The target is a type II toxin-antitoxin system RelE/ParE family toxin.

Target sequence: MVNSRIVKVKRQFDEQGREIVAYIRQKSEQNSQKFIYEVDKVTDQIKQTPKAFPQELNLPSKYNWYRFAIVMKSWKIVFKVTDKYLVFLSIVYAGRHPREVVKLRTSDYS

Starting nanobody, numbered sequentially along its chain: QVQLVESGGGSAQPGGSLRLSCAVSGSIFSNASLGWFRQAPGKQRELVARISSDGSTINYADSVKGRFTISRDNGWNTVYLQSNSLKPEDSAVYYCNVEVRSAALKITVNYWGQGTQVTVSS

Co-folded model of the target and the binder:
Amino acid sequence: MVNSRIVKVKRQFDEQGREIVAYIRQKSEQNSQKFIYEVDKVTDQIKQTPKAFPQELNLPSKYNWYRFAIVMKSWKIVFKVTDKYLVFLSIVYAGRHPREVVKLRTSDYS
Amino acid sequence: QVQLVESGGGSAQPGGSLRLSCAVSGSIFSNASLGWFRQAPGKQRELVARISSDGSTINYADSVKGRFTISRDNGWNTVYLQSNSLKPEDSAVYYCNVEVRSAALKITVNYWGQGTQVTVSS
């Protein structure tokens, strides 16, 4: 399928991802490379079939706008998909406290 | 823990050949863009050849087109530069480069080898 949505990347998304790269790199150069590669691969998969990914249960919406993907078991990409837009909101540790996930709805509009 | 080890440098006569090799250890080789660069004394480091991560796009500097061939062997995490019809102007330190990038994260990471000297006698 061809992606016809306008793709937006929130500044916090790429900043958070680079922070994760730096974190992983202190422990394993190889895993930091794997993380970079896997994020690129997963974000491309999201662009192609965003609605194949599960709903983010901490951000319920009428049309199932908020969804997530897991990278390397430990990292969670949260994104929003509507008819017109695909928005990458955040990439964080998957065990993040639920109230931090709820804040993504507010930052998405602000 | 990422190491690039170049080999195959040395001396050659004009018209000769050398095969440069770069072994990449401890990395995710299959997603990397691979290149060979060179630097002669007093000059800036310049691209010689680059091969994309899937092998579908290959670029050469104009000065080496038709003489040099870049290739990669993902089963061995190795990149090669077959350097034929060598000229004195090809004398330089040759560096292997591994590049890993993510468009979504706006990040590019480069790894460089120590360099291997190529000397083509006049």
């Amino acid at each position: 399928m061809v992606n016809s949505r306008i793709v937006k990347v929130k500044r916090q998304f790429d900043e958070q991802g680079r922070e994760i790269v730096a974190y992983i790199r202190q422990k394993s150069e190889q895993n930091s490379q794997k993380f970079i590669y896997e994020v690129d691969k997963v974000t491309d998969q999201i662009k192609q079939t965003p609605k194949a990914f599960p709903q983010e249960l901490n951000l319920p919406s009428k049309y199932n706008w908020y969804r997530f993907a897991i990278v390397m078991k430990s990292w969670k990409i949260v994104f929003k998909v509507t008819d017109k837009y695909l928005v990458f909101l955040s990439i964080v540790y998957a065990g993040r406290h639920p109230r931090e996930v709820v804040k993504l709805r507010t930052s998405d509009y602000s | 823990q990422v190491q690039l080890v170049e080999s195959g440098g040395g001396s050659a006569q004009p018209g000769g050949s050398l095969r440069l090799s770069c072994a990449v250890s401890g990395s995710i080789f299959s997603n990397a863009s691979l290149g060979w660069f060179r630097q002669a004394p007093g000059k800036q480091r310049e691209l010689v050849a680059r091969i994309s991560s899937d092998g579908s796009t290959i670029n050469y500097a104009d000065s080496v087109k038709g003489r040099f061939t870049i290739s990669r062997d993902n089963g061995w995490n190795t990149v090669y530069l077959q350097s034929n019809s060598l000229k004195p102007e090809d004398s330089a330190v040759y560096y292997c480069n591994v590049e890993v990038r993510s468009a979504a994260l706006k990040i590019t990471v480069n790894y460089w080898g120590q360099g291997t000297q190529v000397t083509v006698s006049s």

All structures and binding effects here are predictions from modelled complexes, not measurements.

What does S27T do in the binder's CDR1 loop?

Result: The mutation is predicted to be tolerated, and the starting design remains the parent, the best design so far. Ser27 only grazes target Gln30 and Gln33, while threonine makes a backbone hydrogen bond to Gln30 that brings no evident benefit.

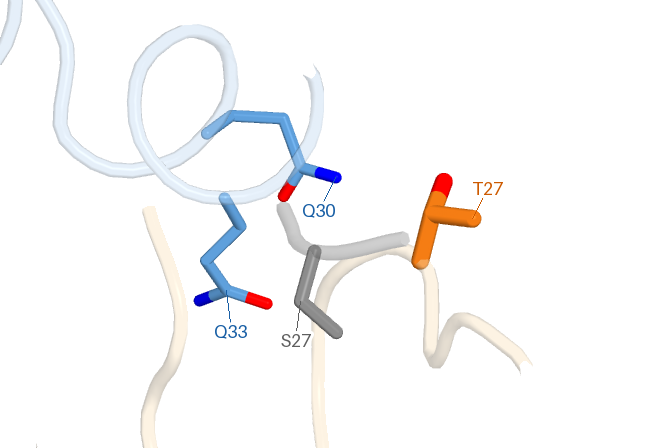
S27T near target Gln30 and Gln33, with the old side chain gray, the new one orange and target residues blue. Each close-up shows one of several predicted models, with close polar atoms joined by dashes; the text goes by what most predictions agree on, which may be fewer bonds.

What about G26L, one position earlier?

Result: Predicted affinity rises sharply, and this candidate becomes the parent. Glycine hardly reaches target Gln30, whereas leucine rests against Gln33. Binder Gln1, Ser25 and Ser27 also gain backbone hydrogen bonds to Gln30, so the benefit may come partly from how the surrounding chain settles.

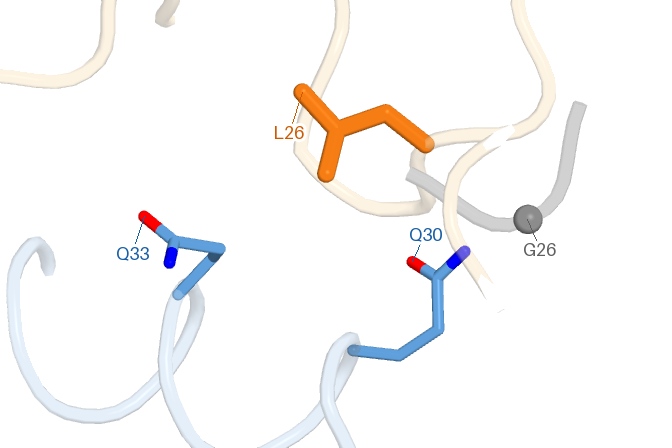
G26L near target Gln30 and Gln33, with the old binder overlaid on the new pose.

How does V100L fare in CDR3?

Result: It is expected to hurt, so the parent stays. Valine lies against target Gln33 and Ile36, but leucine keeps only Gln33. Binder Gln1, Val2 and Val109 lose contacts too, suggesting that the longer side chain disturbs the fit of this parent.

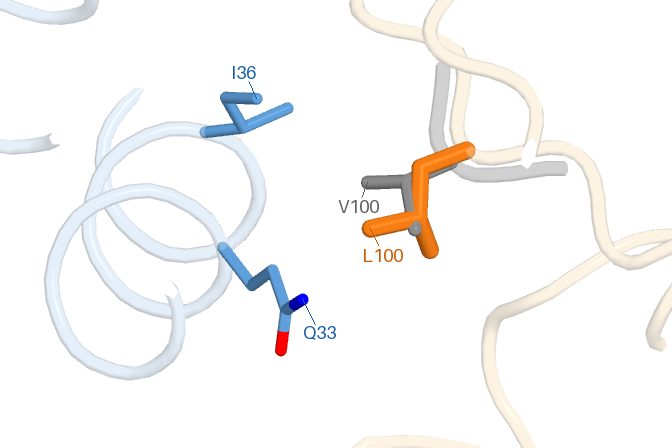
V100L with target Gln33 and Ile36.

What happens with serine in both loops, L26S/A104S?

Result: The pair is strongly disfavored by the calculation. In the parent, Leu26 packs against target Gln33, while Ala104 meets target Thr43 and makes a backbone hydrogen bond to Asp40. The candidate has no reliable pose. Polar serines may serve these packing roles poorly, though their effects cannot be separated.

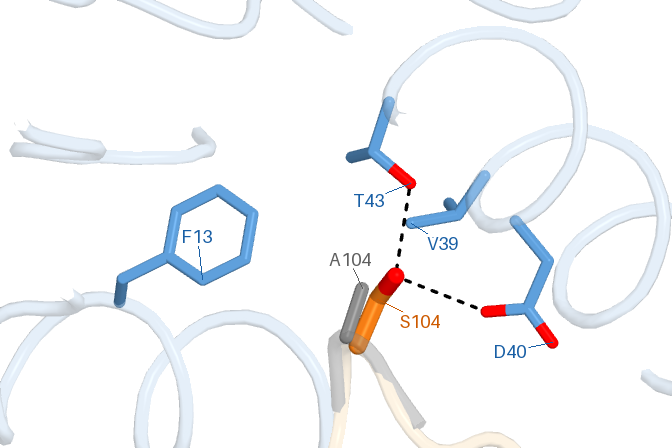
A104S among target Phe13, Val39, Asp40 and Thr43.

How do the charges of A104K/I107D affect CDR3?

Result: Predicted affinity falls steeply. Lysine replaces the alanine beside target Asp40 and Thr43, and aspartate replaces an isoleucine lying against target Arg18 and Ile36. Although the charges look complementary, no convincing complex emerges. Lost nonpolar packing and the cost of burying charge may outweigh any attraction.

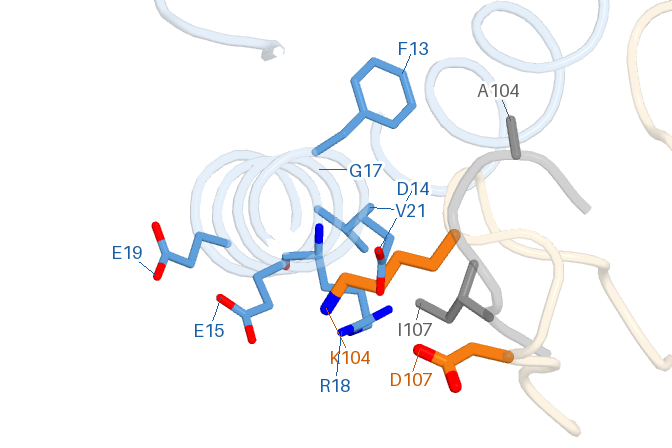
A104K/I107D overlaid on the parent's pose, near target Phe13, Asp14, Arg18 and Val21.

What follows from S102V/Y111P?

Result: This candidate is expected to reduce affinity greatly, and its placement is uncertain. Binder Ser102 hydrogen-bonds to target Asp40, and binder Tyr111 both packs against and hydrogen-bonds to target Glu29 and Gln33. Neither new side chain can form such bonds, and proline also restricts the backbone, so either mutation could be responsible.

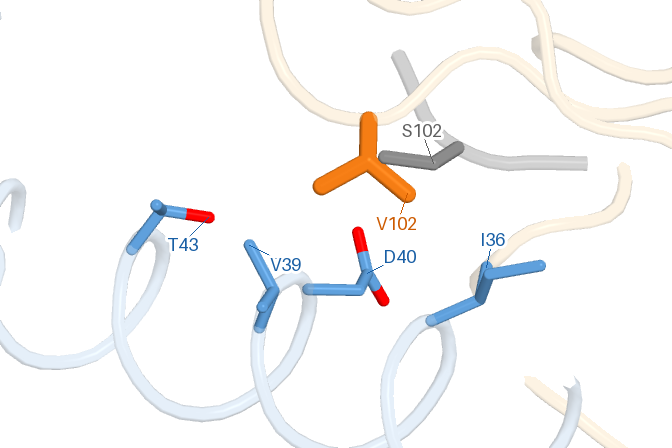
S102V beside target Ile36, Val39, Asp40 and Thr43.

What does A104D do on its own?

Result: It is predicted to be severely damaging, leaving no dependable pose. The parent's alanine sits against target Thr43, with a backbone hydrogen bond to Asp40. Aspartate would bring extra bulk and a negative charge close to that acidic residue, making crowding and repulsion plausible causes.

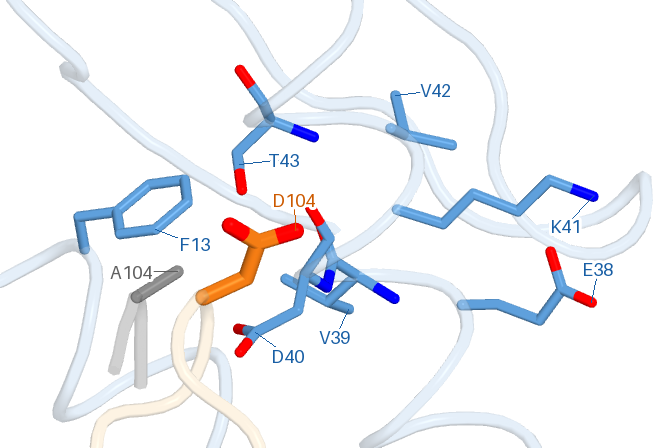
A104D overlaid on the parent's pose, near target Phe13, Val39, Asp40 and Thr43.

How does CDR1 respond to L26G/I28L?

Result: Predicted affinity falls, and the G26L parent is kept. Glycine gives up the packing against target Gln33. Binder Leu28 merely brushes that residue, where isoleucine engaged both it and target Tyr37. The backbone hydrogen bonds from binder Gln1, Ser25 and Ser27 to target Gln30 also disappear, consistent with a looser hold across the loop.

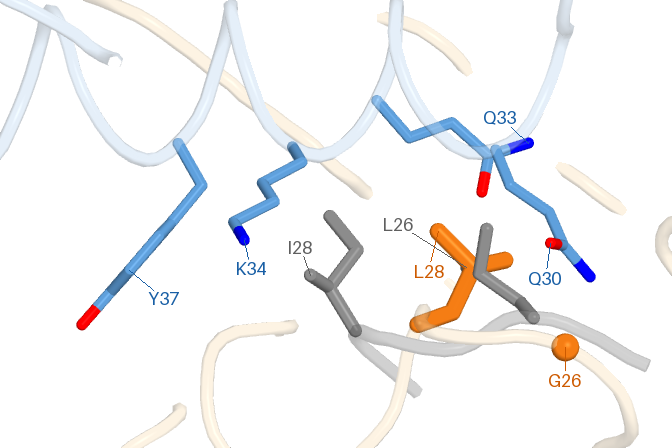
L26G/I28L with target Gln30, Gln33, Lys34 and Tyr37.

What is the effect of R101T/S102Q in CDR3?

Result: The calculation heavily disfavors it and cannot place the binder with confidence. Binder Arg101 only skims target Ile36 and Asp40, while Ser102 hydrogen-bonds to that aspartate. Glutamine may be too long for the serine's niche, or arginine may help shape the loop.

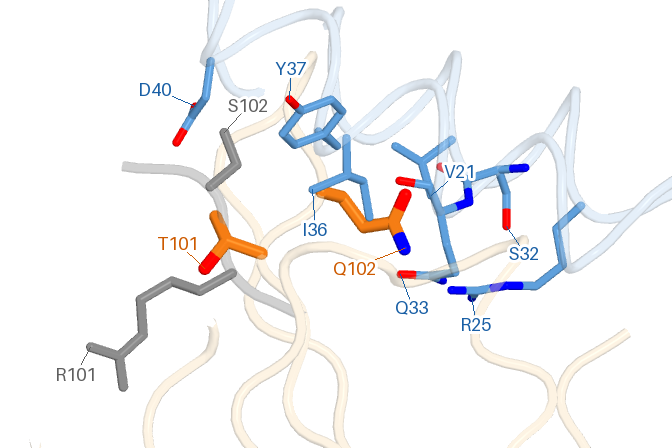
R101T/S102Q overlaid on the parent's pose, near target Gln33, Ile36, Tyr37 and Asp40.

What if CDR3 takes an aromatic ring through L105F?

Result: A large drop in affinity is predicted. Leu105 nestles against target Gly17, Phe35 and Val39 and makes a backbone hydrogen bond to Arg18. Phenylalanine yields no trustworthy pose. It is also hydrophobic, so the likely difficulty is fitting a broad, rigid ring between these helical residues.

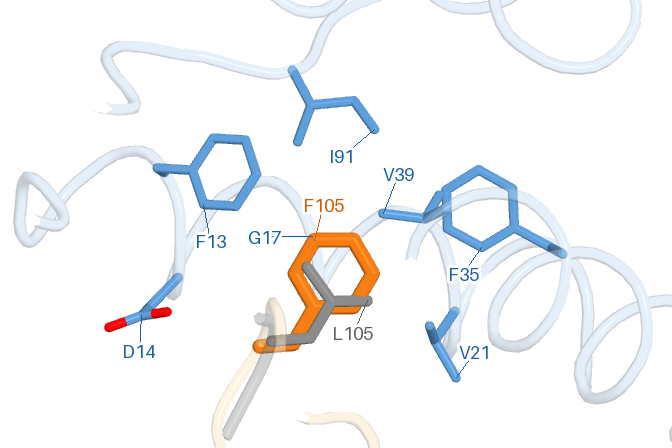
L105F among target Phe13, Gly17, Phe35 and Val39.

How does R101E/S102N compare with the parent?

Result: It is expected to hurt badly. Glu101 finds no stable partner, and Asn102 trades the serine's bond to target Asp40 for packing against Ile36 and a hydrogen bond to its backbone. The binder shifts, bringing its Leu105 and Val109 onto target Ile36, while its Gln1 and Ser25 lose target Gln30 and its Val2 leaves Glu29. The new contacts apparently fail to repay those losses.

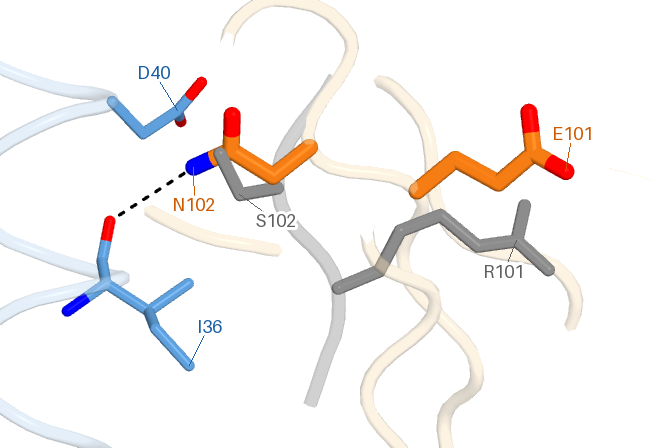
R101E/S102N beside target Ile36 and Asp40.

What does the larger side chain of A103I change?

Result: Predicted affinity is essentially unchanged, and the parent is retained. Both residues make a backbone hydrogen bond to target Asp40. This CDR3 position seems to work through its main chain, which would explain why added bulk matters little.

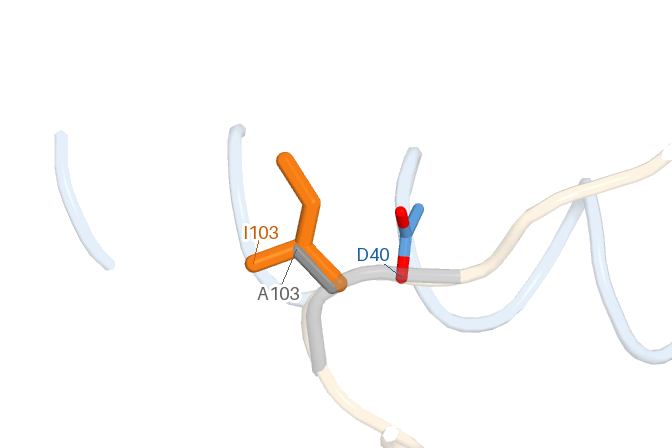
A103I next to target Asp40.

What happens with the combination L105F/I107L?

Result: It is predicted to be highly damaging, with no well-defined complex. The mutations alter both the leucine against target Gly17, Phe35 and Val39 and the isoleucine against target Arg18 and Ile36. L105F alone could account for the loss, so all this shows about I107L is that it provides no rescue.

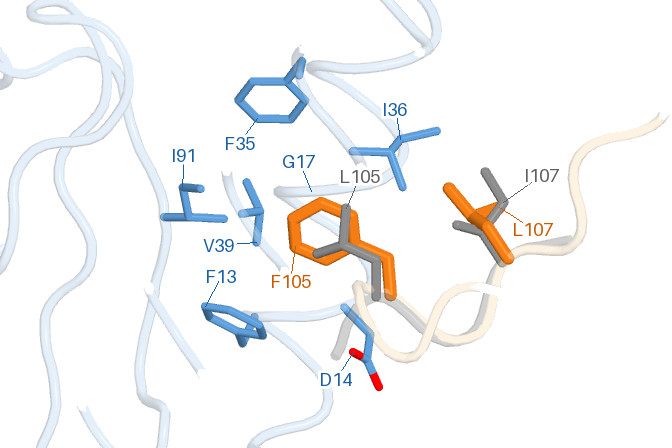
L105F/I107L among target Gly17, Phe35, Ile36 and Val39.

Where does S102D/Y111V lead?

Result: Modelled affinity falls a long way, and the binding geometry is unresolved. Aspartate may repel target Asp40, the serine's hydrogen-bond partner, while valine lacks the tyrosine's reach and hydroxyl for engaging target Glu29 and Gln33. The share due to each is unknown.

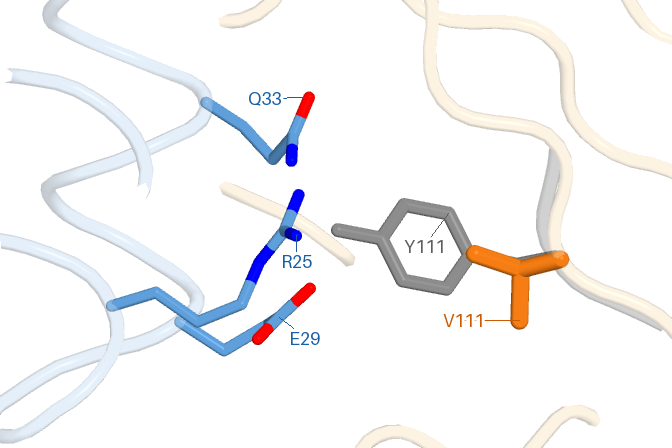
Y111V overlaid on the parent's pose, near target Arg25, Glu29 and Gln33.

What does L26G/S27Q do in CDR1?

Result: It is expected to enhance affinity and becomes the parent. Gly26 gives up the packing against target Gln33, and Gln27 keeps a backbone hydrogen bond to target Gln30. Binder Gln3 now hydrogen-bonds to both target glutamines and binder Phe29 packs against Gln33, while binder Gln1, Val2 and Ser25 lose contacts. With glycine restored, S27Q is the only difference from the start, so it accounts for the gain over that design, perhaps by repositioning its neighbors.

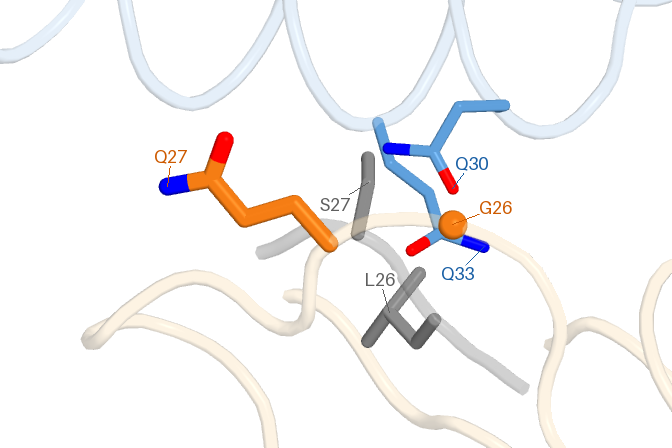
L26G/S27Q with target Gln30 and Gln33.

How does this parent respond to N31Y/V100L?

Result: The pair is favored by the calculation and is carried forward. In CDR1, Tyr31 extends the asparagine's contact with target Tyr37 to Gln33 and Lys34. In CDR3, Leu100 keeps target Gln33 and Ile36 and adds Tyr37. Binder Ile28 gains packing against Gln33, and binder Ala104 and Leu105 reach target Phe13. Broader packing seems to outweigh the hydrogen bonds lost by binder Gln3 and Gln27. V100L was disfavored in an earlier parent, so context may matter, but neither mutation is isolated here.

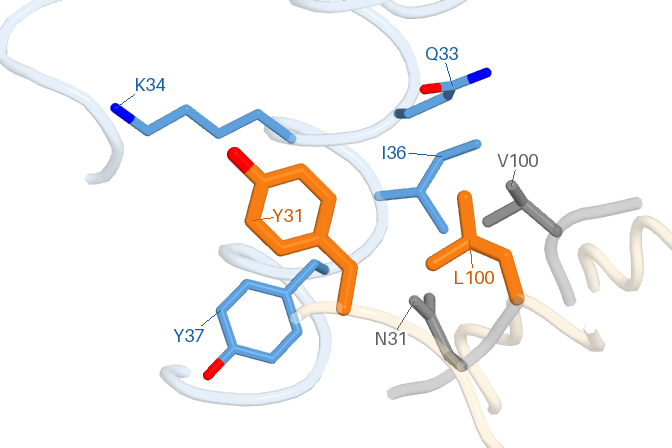
N31Y/V100L with target Gln33, Lys34, Ile36 and Tyr37.

What comes of I28V/S102R?

Result: The candidate is expected to reduce affinity sharply, so the parent stands. Valine shortens a side chain resting on target Gln33, and arginine replaces a serine in light contact with target Ile36, Val39 and Asp40. No credible pose results. Arginine may be too large despite the nearby negative charge, though the valine could also contribute.

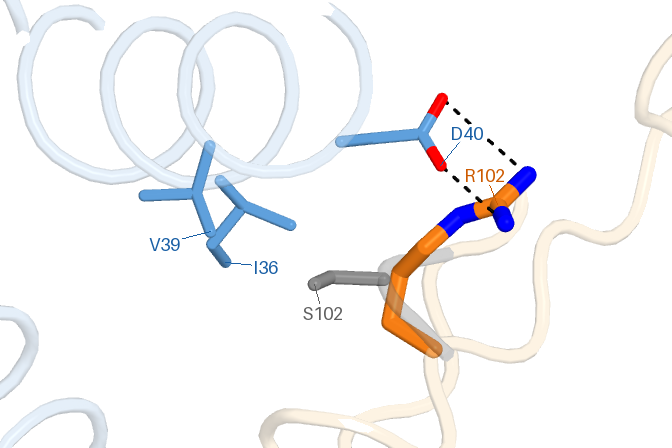
S102R beside target Ile36, Val39 and Asp40.

The best design overall carries S27Q/N31Y/V100L and is predicted to bind far better than the start: QVQLVESGGGSAQPGGSLRLSCAVSGQIFSYASLGWFRQAPGKQRELVARISSDGSTINYADSVKGRFTISRDNGWNTVYLQSNSLKPEDSAVYYCNVELRSAALKITVNYWGQGTQVTVSS

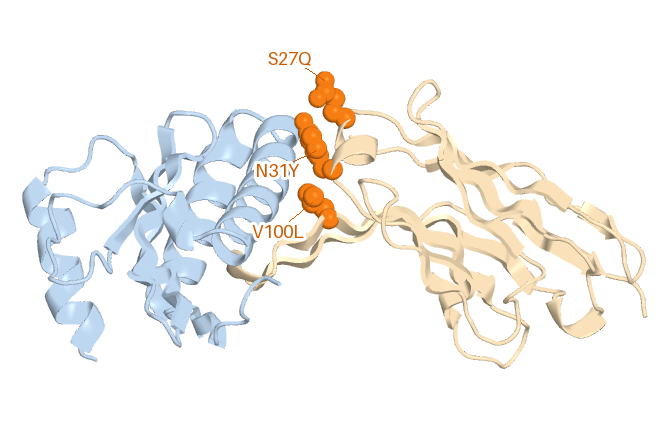
The whole final complex, with the target pale blue, the binder pale orange and side chains that differ from the start as orange spheres.

Against this target, the predictions favor a binder that packs closely along the helices, mainly through CDR3. They favor a small alanine at 104 against target Phe13 and Thr43, leucine at 105 against target Phe13, Gly17 and Val39, and nonpolar isoleucine at 107 against target Arg18 and Ile36. Binder Lys106, never varied, forms a salt bridge with target Asp14, and binder Tyr111 hydrogen-bonds to target Glu29. The target patch of Gln33, Lys34, Ile36 and Tyr37 is best covered by aromatic Tyr31 and aliphatic Leu100 together, supported by Ile28. Glutamine is preferred at binder position 27, although it makes no steady target contact in the final model.

The predictions argue against aspartate at binder position 104 and phenylalanine at 105, while position 103 tolerates isoleucine. They also favor leaving the binder's Ile28, Arg101, Ser102, Ile107 and Tyr111 alone, with the caution that each was changed only alongside another residue.